Reshaping a nanobody against a cold-shock domain protein

A lone tryptophan sits on a strand of our target, a cold-shock domain protein, beside several phenylalanines and loops bearing lysines. What should a nanobody offer such a surface?

Target sequence: MAAGTVKWFNAEKGFGFIEQDGGGADVFAHYSNIAAQGFRELLEGQKVNFDIAQGQKGPTAENIVPA

Starting nanobody: QVQLQESGGGLVQAGGSLRLSCAASGNTDSILINGWYRQAPGKERELVASILFVGDTDYADSVKGRFTISRDNAKNTVYLQMNSLKPEDTAVYYCAALLFAHATKDPYRASAYQYWGQGTQVTVSS

Folding the sequences together gives this model.
Amino acid sequence: MAAGTVKWFNAEKGFGFIEQDGGGADVFAHYSNIAAQGFRELLEGQKVNFDIAQGQKGPTAENIVPA
Amino acid sequence: QVQLQESGGGLVQAGGSLRLSCAASGNTDSILINGWYRQAPGKERELVASILFVGDTDYADSVKGRFTISRDNAKNTVYLQMNSLKPEDTAVYYCAALLFAHATKDPYRASAYQYWGQGTQVTVSS
């Protein structure tokens, strides 16, 4: 489980990026991986916990929850 | 480095169809978004359609229901199927790529894209 801060999220398009606590590459966040019920969006500056999946195209956040 | 090459443009009568192709080469695994833009004489380049690497698509309101973007990952090729063409669709069509490293919170502005094809002319006669 990693922690970070939402760098930006485009709610109309359903994706954004998370800046990891302690550094590292920004992590792609797709609305389908937001685990909270209700609105599937993130807010700039929001603190989150998530799992990192390393794929061919780069790190992607899974199981994104409010911290 | 990514290189993009468009093909499939041409002259077509109103109501007709064309399919544009955008072949990508080089470091294609780092592409976050592929896009199709168009520019008519005297106008700003505008987004037509985009496809996110996970498959999500987006369209300009003026083309919704008529144009479809798709991608063949095995061929590193993005397509724009254009149906029910109108004279106002006449423009030079450009494919573009935005990489993960350059993602910004407004990724649909043309200035966000680093890689562009040379363009292909689409002319729709009435």

Every structure and binding outcome here is computed, not measured. Numbering runs sequentially along each chain, without an antibody scheme. Each design makes swaps in the current lead, the best nanobody so far.

Design 1. Q: Do T28Q, V54Y and Y108E improve predicted recognition of the target? A: Yes, it improves, and this becomes the current lead. In CDR2, where valine only grazed the surface, Tyr54 rests against target Phe28 and His30 and hydrogen-bonds to Asn33. In CDR3, Glu108 adds a salt bridge to target Lys13, while CDR1's Gln28 stays peripheral. Both new polar contacts plausibly help, but we cannot divide the credit.

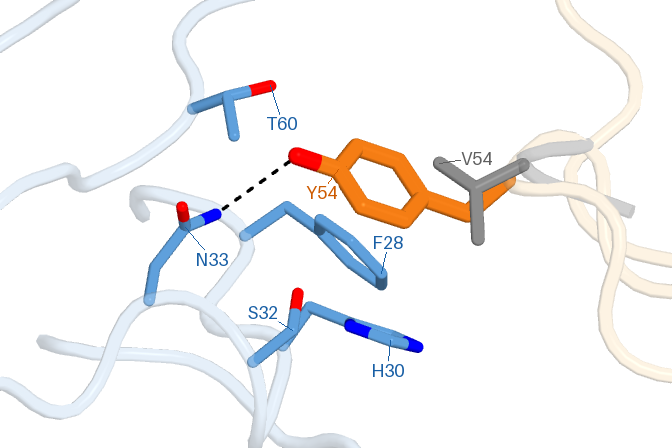
V54Y, with the old side chain gray, the new one orange, and target residues including Phe28, His30 and Asn33 blue. Each close-up shows one of several predicted models, with close polar atoms joined by dashes; the text follows the consensus of the predictions, so the two can differ.

Design 2. Q: Is T104N likely to strengthen binding? A: No, it is predicted to weaken it. This CDR3 position only brushes target Trp8, and now Lys7 too. Contacts shift around it: some appear, but binder Lys105 loses its hold on target Trp8 and Asn10, which may explain the decline.

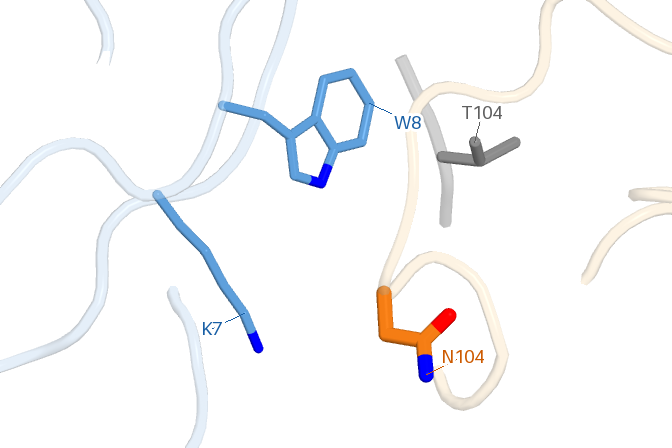
T104N near target Lys7 and Trp8, with the old binder overlaid on the new pose.

Design 3. Q: Suppose we swap in L32G, A103D and K105R. Would that be an upgrade? A: No, a large predicted downgrade, with no reliable placement on the target. In the current lead, CDR1's Leu32 lies against target Phe17 and Phe28, while CDR3's Ala103 and Lys105 meet target Phe17 and Trp8, respectively. Removing a hydrophobic side chain and bringing an acid to those rings could both hurt.

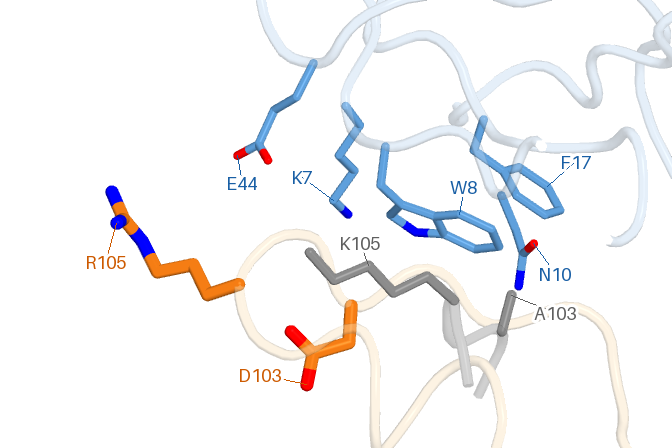
K105R and A103D on the earlier pose, near target Trp8, Phe17 and Glu44.

Design 4. Q: Do Y54I and A103V confer better recognition? A: No, modelled recognition worsens sharply. Ile54 keeps target His30 but, lacking tyrosine's ring and hydroxyl, loses Phe28 and Asn33. Val103 adds contact with target Trp8, apparently without making up the difference.

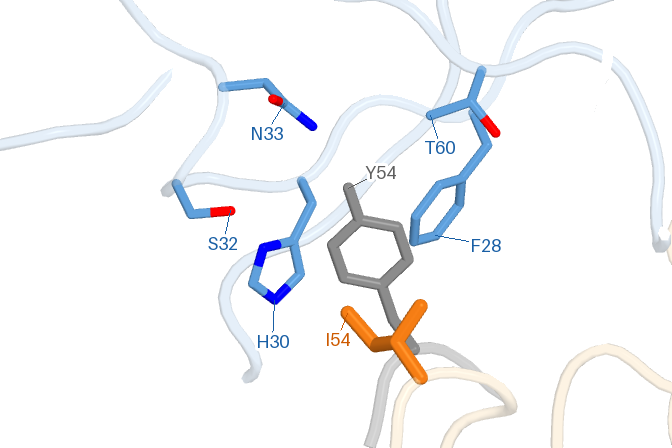
Y54I beside target Phe28, His30 and Asn33.

Design 5. Q: Is F100R likely to strengthen binding? A: Yes, that is the prediction, and the swap is kept. CDR3's Phe100 leaned on target Phe17 and Lys57. Arginine retains Phe17, reaches target Gly58 and Pro59, and hydrogen-bonds to the backbone of Asp26, Lys57 and Pro59. Its long stem seems to preserve packing while its tip supplies the donors that a phenyl ring lacks.

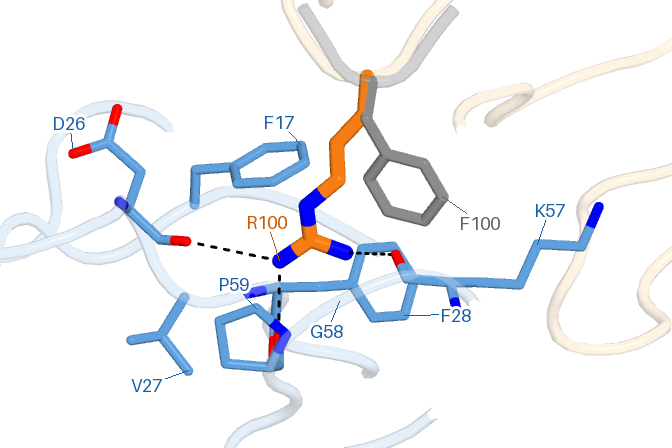
F100R among target Phe17, Asp26, Lys57, Gly58 and Pro59.

Design 6. Q: Suppose we try D29W, L32V and A103E. Is that an upgrade? A: No, a steep predicted downgrade, with no trustworthy pose. CDR1's Asp29 only skimmed target Gln56 and Lys57, whereas binder Leu32 and Ala103 both met target Phe17. Shortening one and charging the other may spoil that packing, though the bulky tryptophan could also contribute.

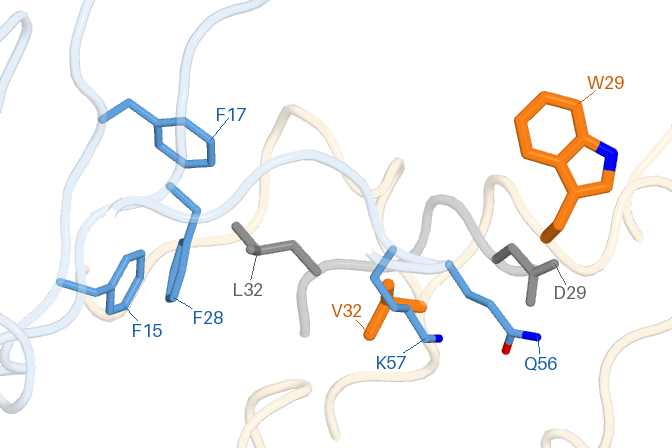
D29W and L32V on the earlier pose, near target Phe17, Phe28, Gln56 and Lys57.

Design 7. Q: Do L32R and F53N improve recognition? A: No, predicted recognition is far worse, and the complex is uncertain. Binder Leu32 and CDR2's Phe53 together covered target Phe17, Phe28 and Lys57. Charged or polar replacements probably suit this largely nonpolar patch poorly.

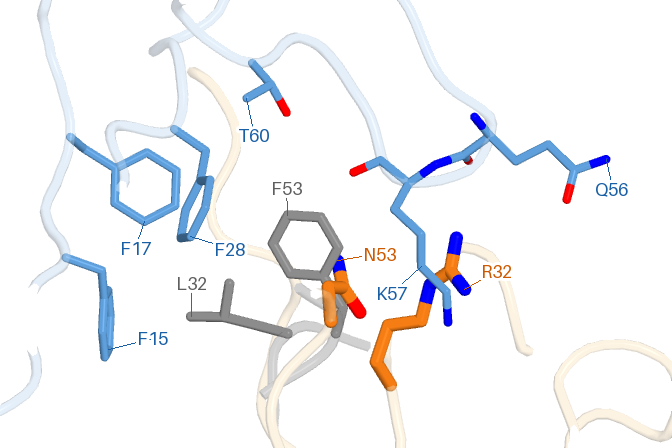
F53N and L32R on the earlier pose, near target Phe17, Phe28 and Lys57.

Design 8. Q: Are I33V and Y54L likely to strengthen binding? A: No, we expect them to weaken it. CDR1's Val33 engages target Phe15 more than isoleucine did. Leu54 keeps target Phe28 and His30 but gives up Thr60 and the Asn33 hydrogen bond, suggesting that hydrophobicity alone does not replace tyrosine.

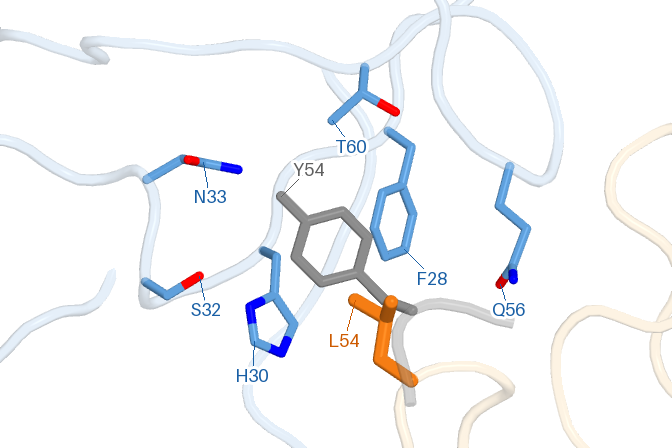
Y54L beside target Phe28, His30, Asn33 and Thr60.

Design 9. Q: Imagine swapping in A103F and K105W. Would binding benefit? A: No, this is a major computed downgrade, without a dependable pose. Ala103 and Lys105 sat against target Phe17 and Trp8, respectively. Two large rings may crowd this stretch of CDR3, even opposite aromatic partners.

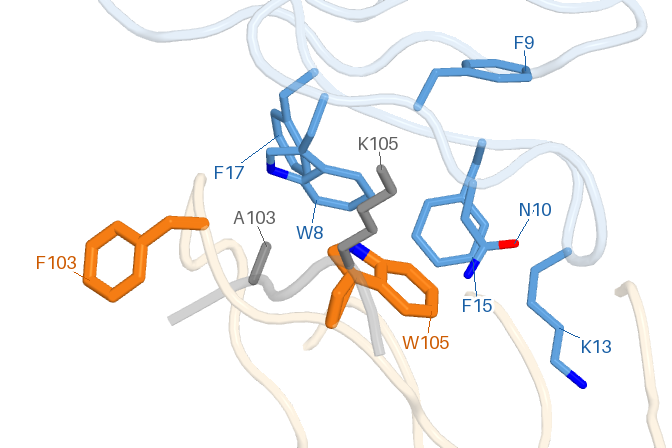
K105W and A103F near target Trp8, Asn10 and Phe17.

Design 10. Q: Do L32I and F53G confer improved recognition? A: No, modelled recognition falls greatly, and no convincing arrangement emerges. Isoleucine keeps position 32 hydrophobic, but glycine removes the ring that met target Phe28 and Lys57 and may loosen CDR2. That is the harsher change chemically, though this pair cannot isolate it.

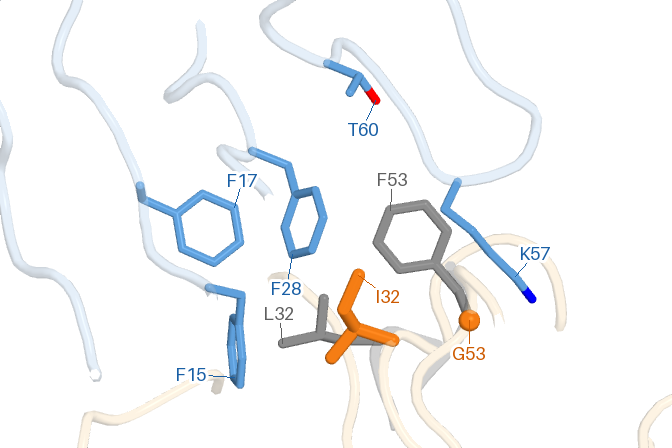
L32I and F53G near target Phe17, Phe28 and Lys57.

Design 11. Q: Are L32I and P107V likely to strengthen binding? A: Yes, stronger binding is predicted, and both carry forward. Ile32 keeps target Phe17 but releases Phe28. CDR3's Val107 settles against target Phe15, which proline hardly reached, a plausible source of the gain. Isoleucine's acceptability here also points toward F53G as the trouble in design 10.

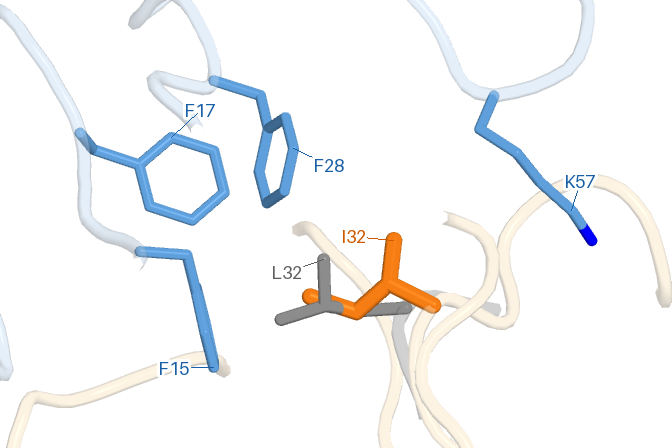
L32I near target Phe15, Phe17 and Phe28.

Design 12. Q: Suppose we introduce F53Y, D56E and K105F. An upgrade? A: No, a large predicted downgrade. All three keep their predecessors' partners; CDR2's Glu56 adds target Tyr31, and Phe105 adds packing against target Phe9 and Asn10. Elsewhere, binder Leu52 loses target Phe28, and binder Tyr54 loses target Thr60. These mixed changes do not readily explain so large a drop.

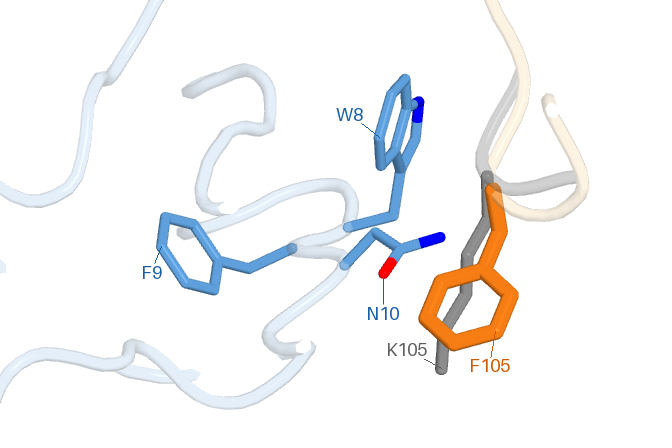
K105F beside target Trp8, Phe9 and Asn10.

Design 13. Q: Do D29W and L52V improve recognition? A: No, computed recognition is much poorer. Trp29 gains packing against target Gln56 and a backbone hydrogen bond to Lys57. But CDR2's Leu52 spanned target Phe15 and Phe28, and the shorter valine reaches only Phe15. Losing that span may outweigh the additions.

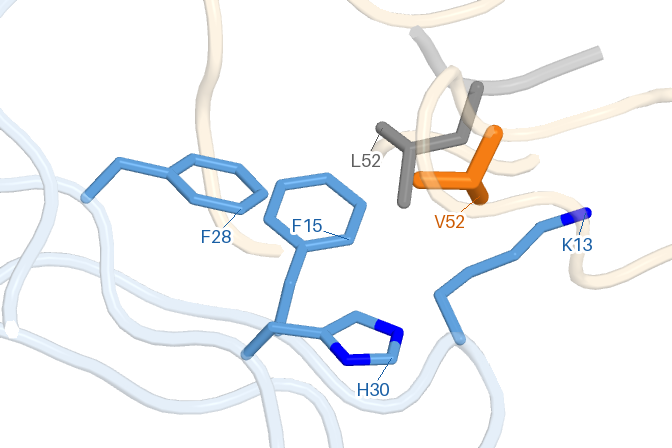
L52V near target Phe15 and Phe28.

Design 14. Q: Are H102R and D106Y likely to strengthen binding? A: Yes, predicted binding improves, making this the current lead. Neither CDR3 position touches the target consistently, before or after, and binder Ala103 and Glu108 lose packing against target Phe17 and Lys13, respectively. The contacts leave this gain unexplained.

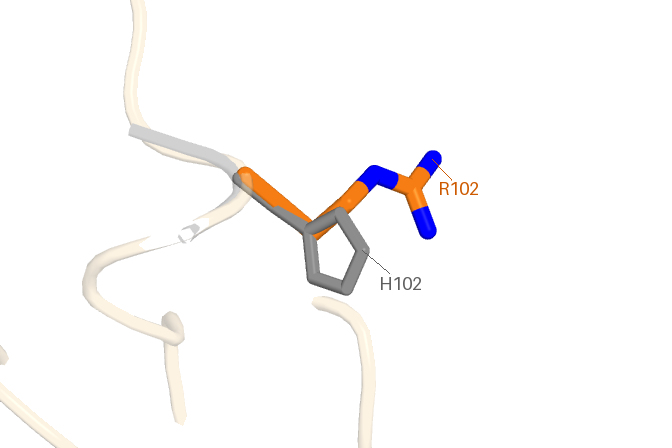
H102R, with no target residue close enough to draw.

Design 15. Q: Suppose we swap in I31W, I32L and K105L. Would that be an upgrade? A: No, a severe predicted downgrade, with the placement unresolved. Leu32 served in earlier leads, so suspicion falls on the others. CDR1's Ile31 made a backbone hydrogen bond to target Lys57, and binder Lys105 engaged target Trp8 and Asn10. Differently shaped side chains might disturb either arrangement.

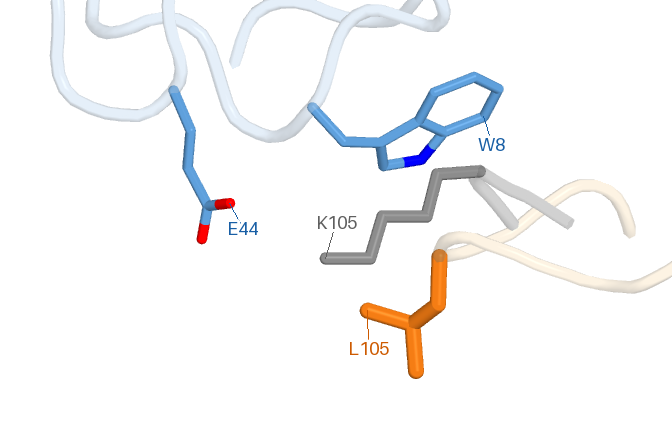
K105L on the earlier pose, near target Trp8 and Glu44.

Design 16. Q: Do F53V and Y54L confer better recognition? A: No, predicted recognition drops steeply, leaving no credible pose. Both original rings lay against target Phe28, and the tyrosine also bonded to target Asn33. Smaller aliphatic side chains probably cannot reproduce that coverage.

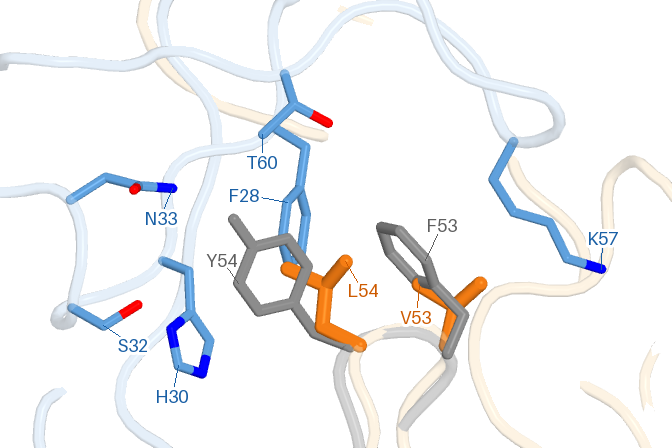
Y54L and F53V on the earlier pose, near target Phe28, His30, Asn33 and Lys57.

Design 17. Q: Are I31L, Y54F and R100Y likely to strengthen binding? A: No, they are expected to weaken it greatly, and the geometry is uncertain. Phe54 lacks a hydroxyl for target Asn33, and Tyr100 cannot match arginine's array of donors for the target backbone. Those losses seem likelier causes than I31L, where the original contact used the binder's backbone.

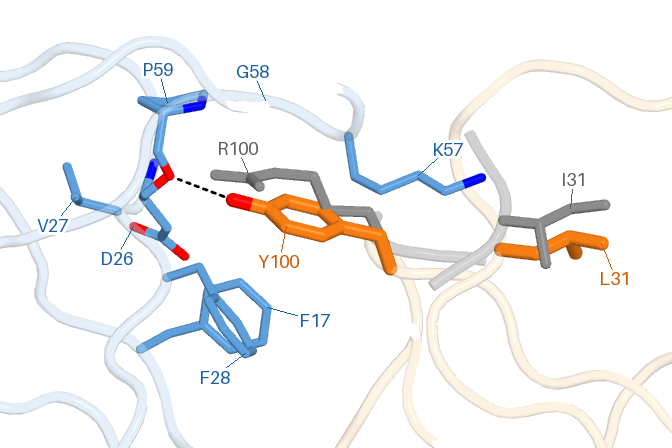
R100Y and I31L on the earlier pose, near target Phe17, Asp26, Lys57 and Pro59.

Design 14 is the overall best, with a confidently modelled interface and far better predicted binding than the start. It carries T28Q, L32I, V54Y, F100R, H102R, D106Y, P107V and Y108E.

Final nanobody: QVQLQESGGGLVQAGGSLRLSCAASGNQDSIIINGWYRQAPGKERELVASILFYGDTDYADSVKGRFTISRDNAKNTVYLQMNSLKPEDTAVYYCAALLRARATKYVERASAYQYWGQGTQVTVSS

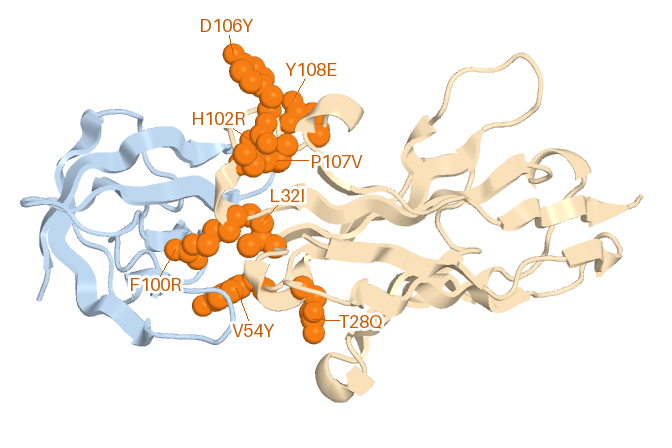
The final complex, with the target pale blue, the binder pale orange, and side chains that differ from the start as orange spheres.

So what does this target want? The predictions favor hydrophobic cover for its Phe15, Phe17 and Phe28, supplied by aliphatic binder residues at 32, 33, 52 and 107 and by rings at 53 and 54. They also favor side chains that both pack and hydrogen-bond: Tyr54 reaching target Asn33, and Arg100, the only improvement isolated by a single swap, reaching the target backbone.

Around that core, the favored binder sets Ala103 and Lys105 against target Trp8, and its CDR1 backbone against target Lys57. Its acidic Asp56, Asp58 and Glu108 meet target His30, Lys13 and Asn10, respectively.

Mostly on the evidence of combined swaps, the predictions discourage shrinking binder positions 52 to 54, shortening or charging 32, putting bulk or acid at 103, and replacing Lys105. Extra contacts at the edge do not reliably improve predicted binding when the core loses its cover.